User: The target is an SRPBCC family protein from Paracoccaceae.

Target sequence: MRFSAREDIEAPIDYVYGKITDFGGFERSAMRRGIDVERKDSLAGVEVGANWHVGFKFRGKSRAADLTLQKVDHPNGIDIGFTSGGVEGSTNIELVPLSPARTRLIIRLDMAPRTLAARLLLQSLKLAKNNLTQKFKTRIADFAEDIETSYTGV

Starting minibinder: NEEKAEAIIEKFVELVEKFNELDEEEKEKNGKKFLKLARDIYRYIKKNLPSEYLGGLEDILERLEEKFE

Predicted structure:
């Protein structure tokens, strides 16, 4: 099961990279939304092996995920792997410089089941795929706009 | 008895996979019947399965009820 989005951002690639790797900012934002996030590593920077345990609600049920930063390609992107119950997945964020002040952000989310229960859950998500796809794209568009506004509105 | 319930869930997952591959016209045509099947399966197995399957089945029911009820 796959989701993707693309956004062009009026900001330099290094600025956009700094925003996508601002994990402290993501952690604070998650806490304001009532998402329980715990950073499990003691790494100081943006390094492979950074990992989180995340507690959240999805479709009215409490769920948990373990996230790990698996690839860092400064300033071009990152890969994050995750597991949630029997679901295994990854997120790839790729940055492409269109010009010195313009960056294309491409994000891909992939999920696969490892258990029969996860097959059942992912099929429930496929029943709502059009709605979930729209929510995903809207959230990425909002994130891209926030980056652009923070750069240009300074 | 647990093995029988898991075999039923596996067959049901295959049916959900096939339903999800239908176009929107076919989904609308078959949606209420499929919802009835999902309800019957839920009622039969909720007392016979580990809770790990109930969550996904309840999610399917909620989505089908939202769309076809």
């Amino acid at each position: 099961m796959r989701f993707s989005a693309r956004e062009d951002i009026e900001a330099p690639i290094d600025y956009v990279y700094g925003k996508i790797t601002d994990f402290g900012g993501f952690e604070r934002s998650a806490m304001r939304r009532g998402i329980d996030v715990e950073r499990k590593d003691s790494l100081a920077g943006v390094e492979v092996g950074a990992n989180w345990h995340v507690g959240f609600k999805f479709r009215g049920k409490s769920r948990a995920a373990d996230l790990t930063l698996q690839k860092v390609d400064h300033p071009n992107g990152i890969d994050i792997g995750f597991t949630s119950g029997g679901v295994e997945g990854s997120t790839n964020i790729e940055l492409v410089p269109l010009s010195p002040a313009r960056t294309r952000l491409i994000i891909r989310l992939d999920m696969a089941p490892r258990t029969l229960a996860a097959r059942l859950l992912l099929q429930s998500l496929k029943l709502a795929k059009n709605n979930l796809t729209q929510k995903f794209k809207t959230r990425i568009a909002d994130f891209a706009e926030d980056i652009e506004t923070s750069y240009t509105g300074v | 008895n647990e093995e029988k319930a898991e075999a039923i869930i596996e067959k049901f997952v295959e049916l959900v996979e096939k339903f999800n591959e239908l176009d929107e016209e076919e989904k609308e045509k078959n949606g209420k019947k499929f919802l009835k099947l999902a309800r019957d399966i839920y009622r039969y197995i909720k007392k016979n399965l580990p809770s790990e399957y109930l969550g996904g089945l309840e999610d399917i029911l909620e989505r089908l009820e939202e769309k076809f009820e």

Every structure and outcome here comes from computer prediction, with nothing measured experimentally.

The first round is E17M, in the binder's first helix. Glu17 forms a salt bridge with target Arg119 and touches Gln123. What happens?

Reply: Predicted affinity falls. Met17 still touches Gln123, but its neutral side chain cannot pair with Arg119, which probably explains the drop. The starting design stays.

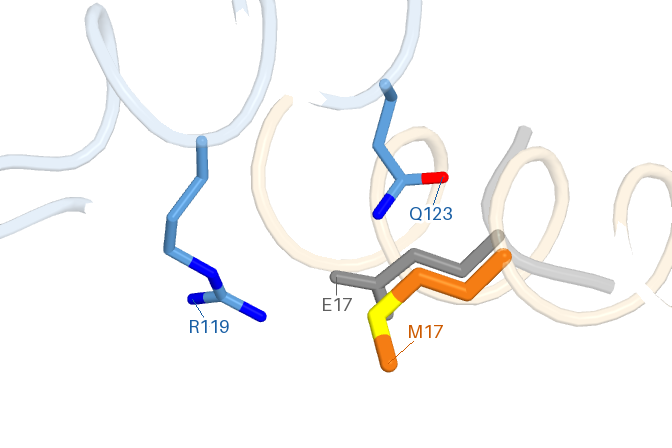
E17M near target Arg119 and Gln123, with the old side chain gray, the new one orange and target residues blue. Dashes in these pictures mark polar contacts in a single prediction; the discussion ignores those that don't recur across predictions.

User: What about N20E/L57F? Asn20 hydrogen-bonds to target Gln123 and lies against Lys126 and Leu127. Leu57, in the third helix, grazes target Leu120.

Reply: The pair ranks far lower, with no reliable binding arrangement predicted. This round cannot separate the added charge from the added bulk.

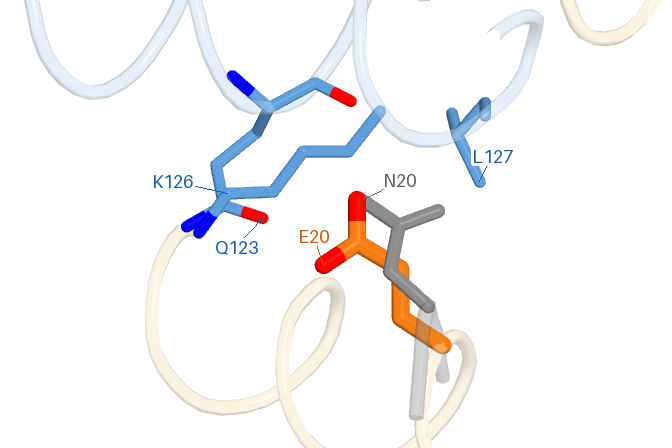
N20E with target Gln123, Lys126 and Leu127.

User: And D59E/L64R? Binder Asp59 only brushes target Arg59, Arg63, Leu121 and Ser124, while Leu64 rests on target Leu127.

Reply: Predicted affinity is far lower, and the binder's placement becomes uncertain. A charge beside Leu127 may be costly, but either substitution could be responsible.

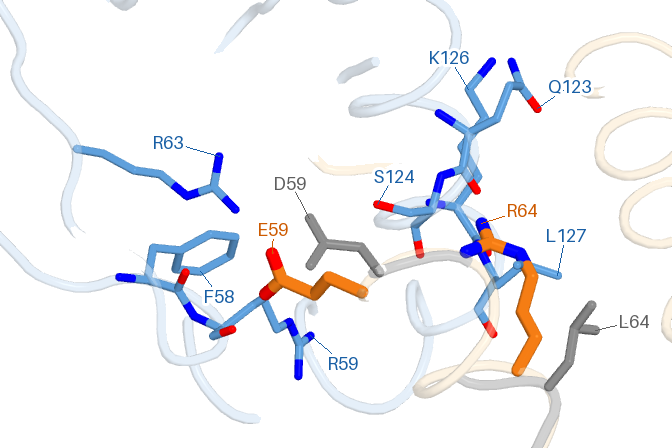
D59E/L64R laid onto the earlier pose, near target Arg59, Arg63 and Leu127.

User: How does N20E fare alone, replacing the asparagine that meets target Gln123, Lys126 and Leu127?

Reply: It ranks far lower. The binder docks differently, with Glu20 touching target Thr115 and Leu116 and hydrogen-bonding to the backbone of Leu116 and Ala117. The original site seems to accommodate a carboxylate poorly, despite the nearby lysine.

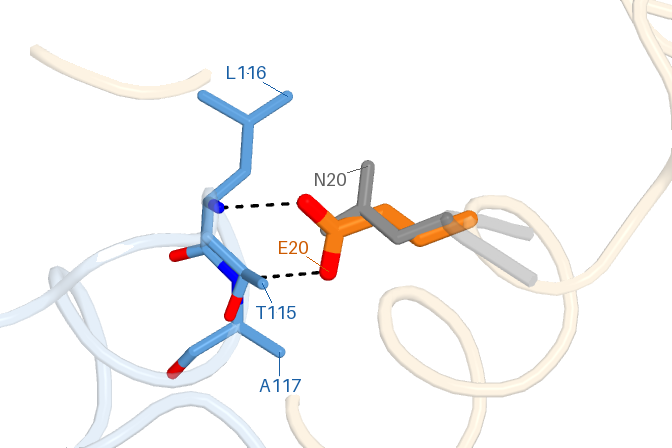
N20E with the old binder laid onto the new pose, beside target Thr115, Leu116 and Ala117.

User: Next is V13I/R63V. Val13 contacts target Leu116, Arg119 and Leu120. The binder's Arg63 touches target Leu127 and sits near target Arg59.

Reply: This ranks higher and becomes the best design so far. Ile13 keeps the same partners, Val63 meets Leu127 and Ala128, and binder Lys67 gains a hydrogen bond to Leu127's backbone. Relief of repulsion between the arginines may help, as may fuller packing at 13, but neither is isolated.

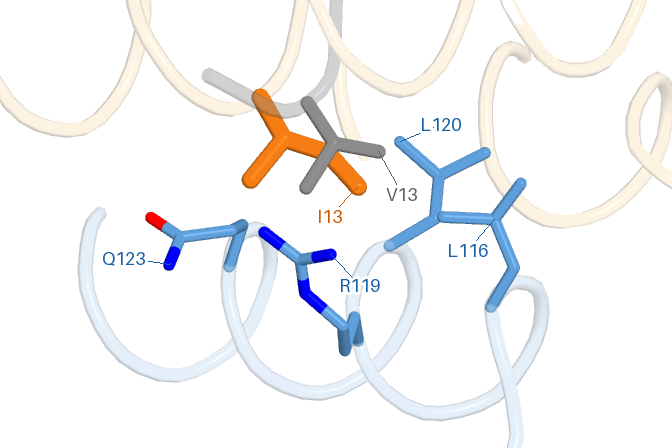
V13I among target Leu116, Arg119, Leu120 and Gln123.

User: From there, what does V63Y do? Val63 lies against target Leu127 and Ala128.

Reply: Predicted affinity drops, so valine stays. Tyr63 touches Leu127 and hydrogen-bonds to its backbone but loses Ala128, while binder Leu64 and Lys67 lose their Leu127 contacts. The ring probably displaces its neighbors.

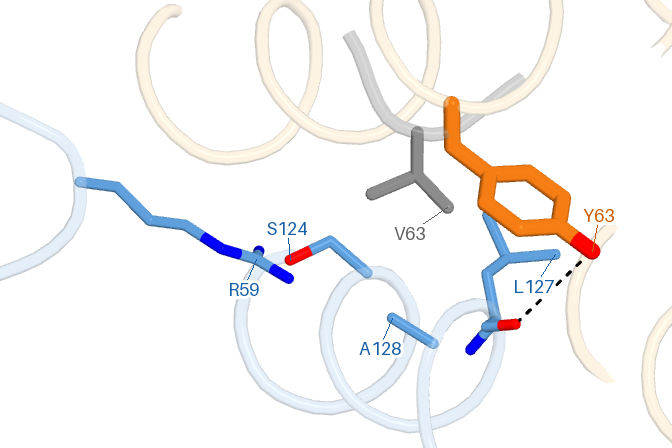
V63Y near target Ser124, Leu127 and Ala128.

User: What about F12N/E62P? Phe12 sits on target Leu120, and Glu62 has no consistent partner on the target.

Reply: The pair ranks far lower, and no dependable pose emerges. Asparagine removes a hydrophobic surface and proline tends to disrupt helices, so either could be the cause.

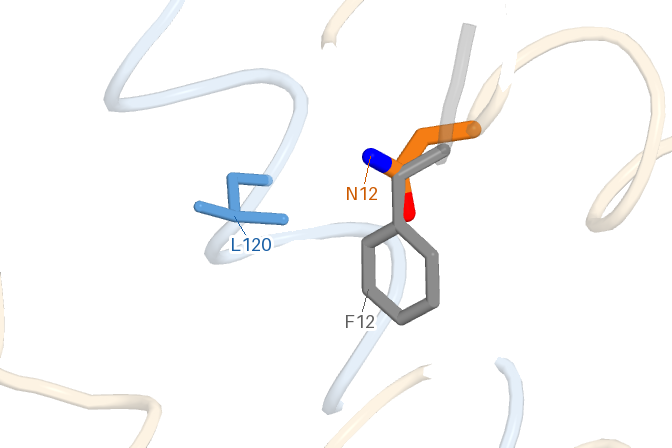
F12N laid onto the earlier pose, beside target Leu120.

User: And N20Y? In this comparison, Asn20 touches target Leu127.

Reply: It is predicted to destabilize the complex greatly. Tyr20 reaches target Lys126 and Leu127, but binder Phe19 loses Leu127, suggesting that the new ring crowds this spot.

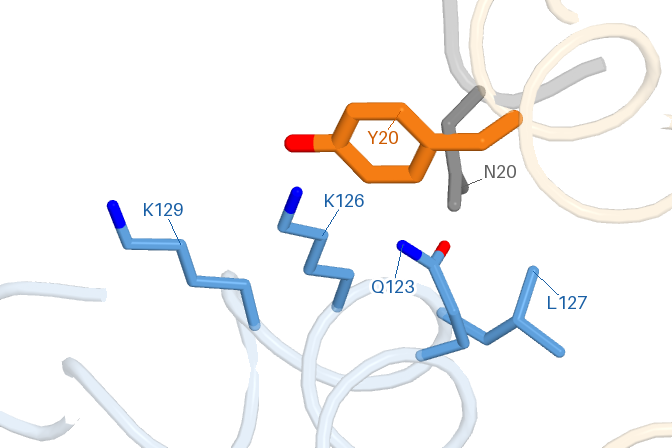
N20Y near target Gln123, Lys126 and Leu127.

User: How about E62M, replacing the glutamate that makes no lasting target contact?

Reply: Predicted affinity rises, making this the best design so far. Met62 lies against Arg59 in a target loop, and binder Ile60 gains contact with target Gln123. Packing along the arginine may outweigh the salt bridge that binder Asp59 loses with it.

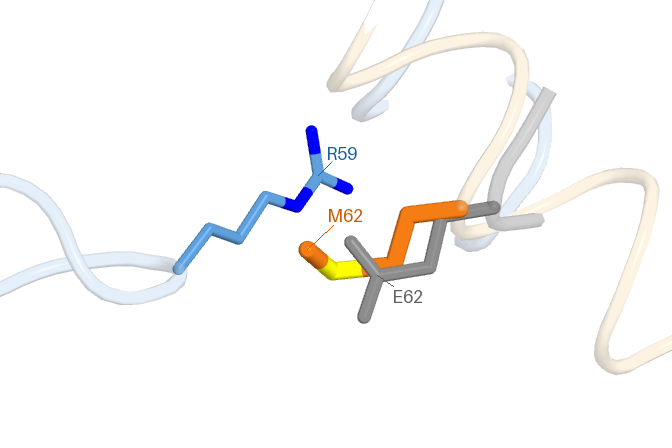
E62M beside target Arg59.

User: What does L64A do? Leu64 rests on target Leu127.

Reply: The ranking is essentially unchanged, and leucine is retained. Ala64 hardly reaches Leu127, and binder Val16 and Ile60 lose it. However, binder Phe34 now touches it and Asp59 regains its salt bridge, which may compensate.

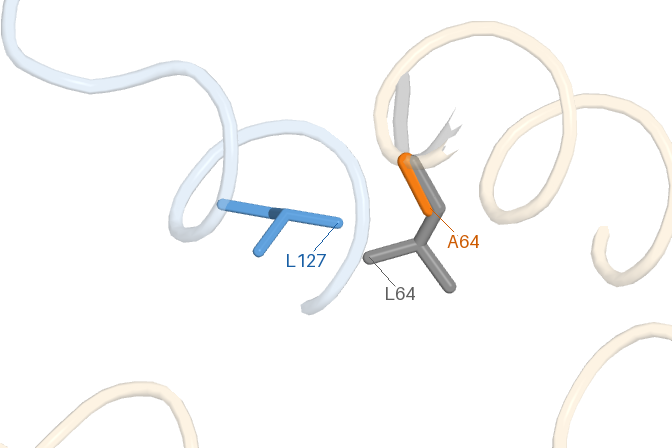
L64A beside target Leu127.

User: And N20L? Here Asn20 hydrogen-bonds to target Gln123 and the backbone of Leu127, and touches Lys126 and Leu127.

Reply: This is predicted to stabilize the complex and becomes the best design so far. Leu20 gives up the hydrogen bonds but lies against Lys126 and Leu127. Binder Ile13 gains target Gln123 and Tyr53 gains Leu120, though Glu17 loses its Arg119 salt bridge. Given the glutamate and tyrosine results, the site appears to favor a medium-sized nonpolar side chain.

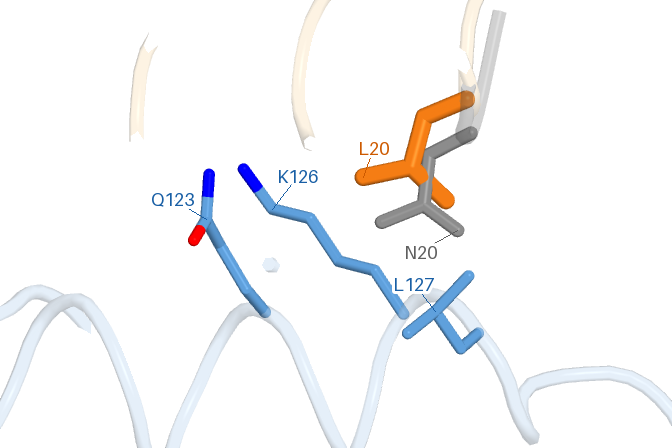
N20L with target Gln123, Lys126 and Leu127.

User: What about F19M/L57I? Phe19 contacts target Leu127, and Leu57 now sits on target Leu120.

Reply: Predicted affinity falls sharply, with no trustworthy pose. Both replacements are hydrophobic, so shape probably matters, though at which position is unclear.

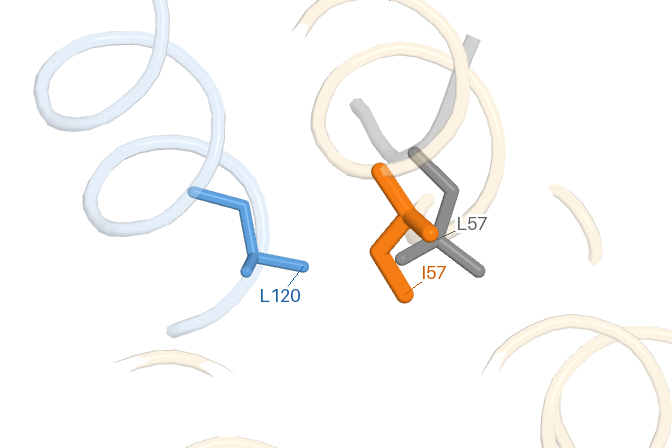
L57I beside target Leu120.

User: How does E10N fare? Glu10 touches target Leu116.

Reply: It ranks about the same and is not carried forward. Asn10 also touches Leu116, so this contact apparently needs no charge.

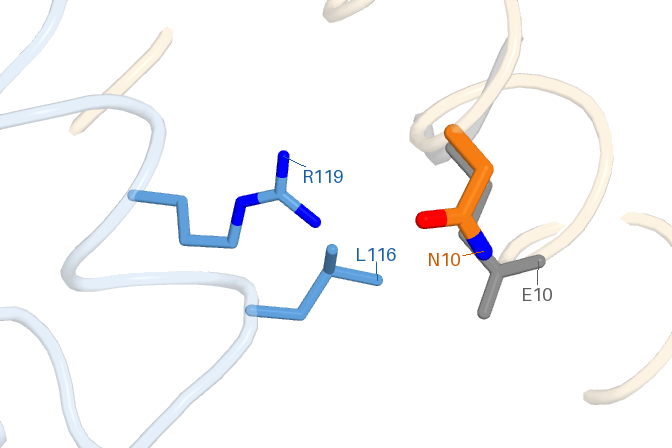
E10N near target Leu116 and Arg119.

User: And Y53A/L64W? Tyr53 covers target Leu116, Ala117 and Leu120, while Leu64 meets target Leu127.

Reply: The pair ranks far lower. Ala53 only skims Leu120, while Trp64 still contacts Leu127. Binder Glu10 gains a salt bridge to target Arg119, and Asp59 loses its own to target Arg59. Losing the tyrosine's broad surface is a plausible cause, but tryptophan's bulk could also contribute.

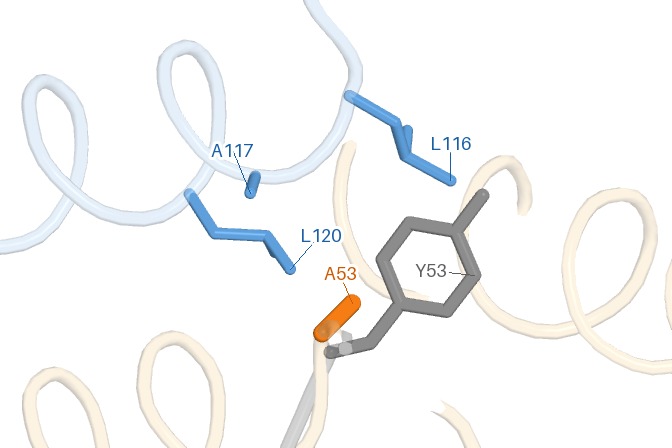
Y53A with target Leu116, Ala117 and Leu120.

User: What does L57Y do to the leucine resting on target Leu120?

Reply: Predicted affinity is far lower. Despite its size, Tyr57 scarcely reaches Leu120, and binder Glu6 loses target Leu116. The ring probably fits poorly here.

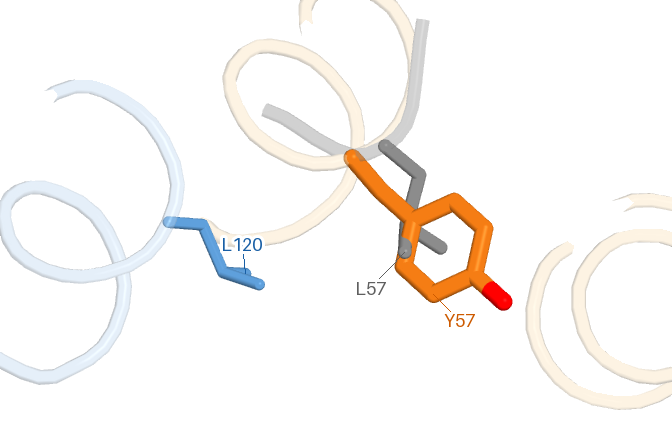
L57Y beside target Leu120.

User: And L64Q, replacing the leucine against target Leu127?

Reply: It ranks far lower. Gln64 still touches Leu127, and binder Asp59 loses its salt bridge to target Arg59. Since alanine is tolerated, placing a polar group against Leu127 seems costlier than shortening the side chain.

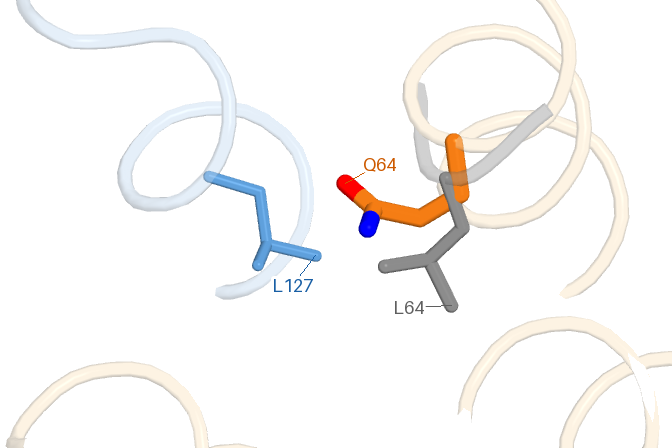
L64Q beside target Leu127.

User: Which design is best overall, and what does this target want?

Reply: The best carries V13I/N20L/E62M/R63V, and its predicted affinity is far higher than the starting design's.

Final sequence: NEEKAEAIIEKFIELVEKFLELDEEEKEKNGKKFLKLARDIYRYIKKNLPSEYLGGLEDILMVLEEKFE

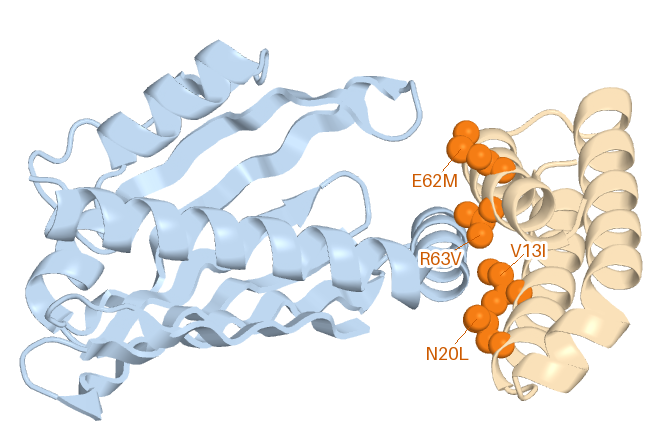
The final complex, with the target pale blue, the binder pale orange and the substituted side chains as orange spheres.

The predictions favor hydrophobic cover, supplied by the binder's first and third helices, over the target's helical Leu116, Leu120 and Leu127. Binder Ile9, Phe12, Ile13, Tyr53 and Leu57 cover the first two leucines, Phe19, Leu20, Val63 and Leu64 surround the third, and Ile60 spans Leu120 and Leu127. Moderate aliphatic side chains suit 20, 57 and 63. The aromatics at 12, 19 and 53 seem worth keeping, though each is only replaced as part of a pair.

At the edges, the predictions favor methionine at 62 against target Arg59. Glutamate beats methionine at 17 in the starting design, and ends up paired with target Lys126. Binder Glu58 and Asp59 complement the target's basic patch of Arg59, Lys61 and Arg63. Position 10 tolerates asparagine, and 64 tolerates alanine. The predictions disfavor tyrosine at 20, 57 or 63, and glutamate at 20 or glutamine at 64, both positions that face target Leu127.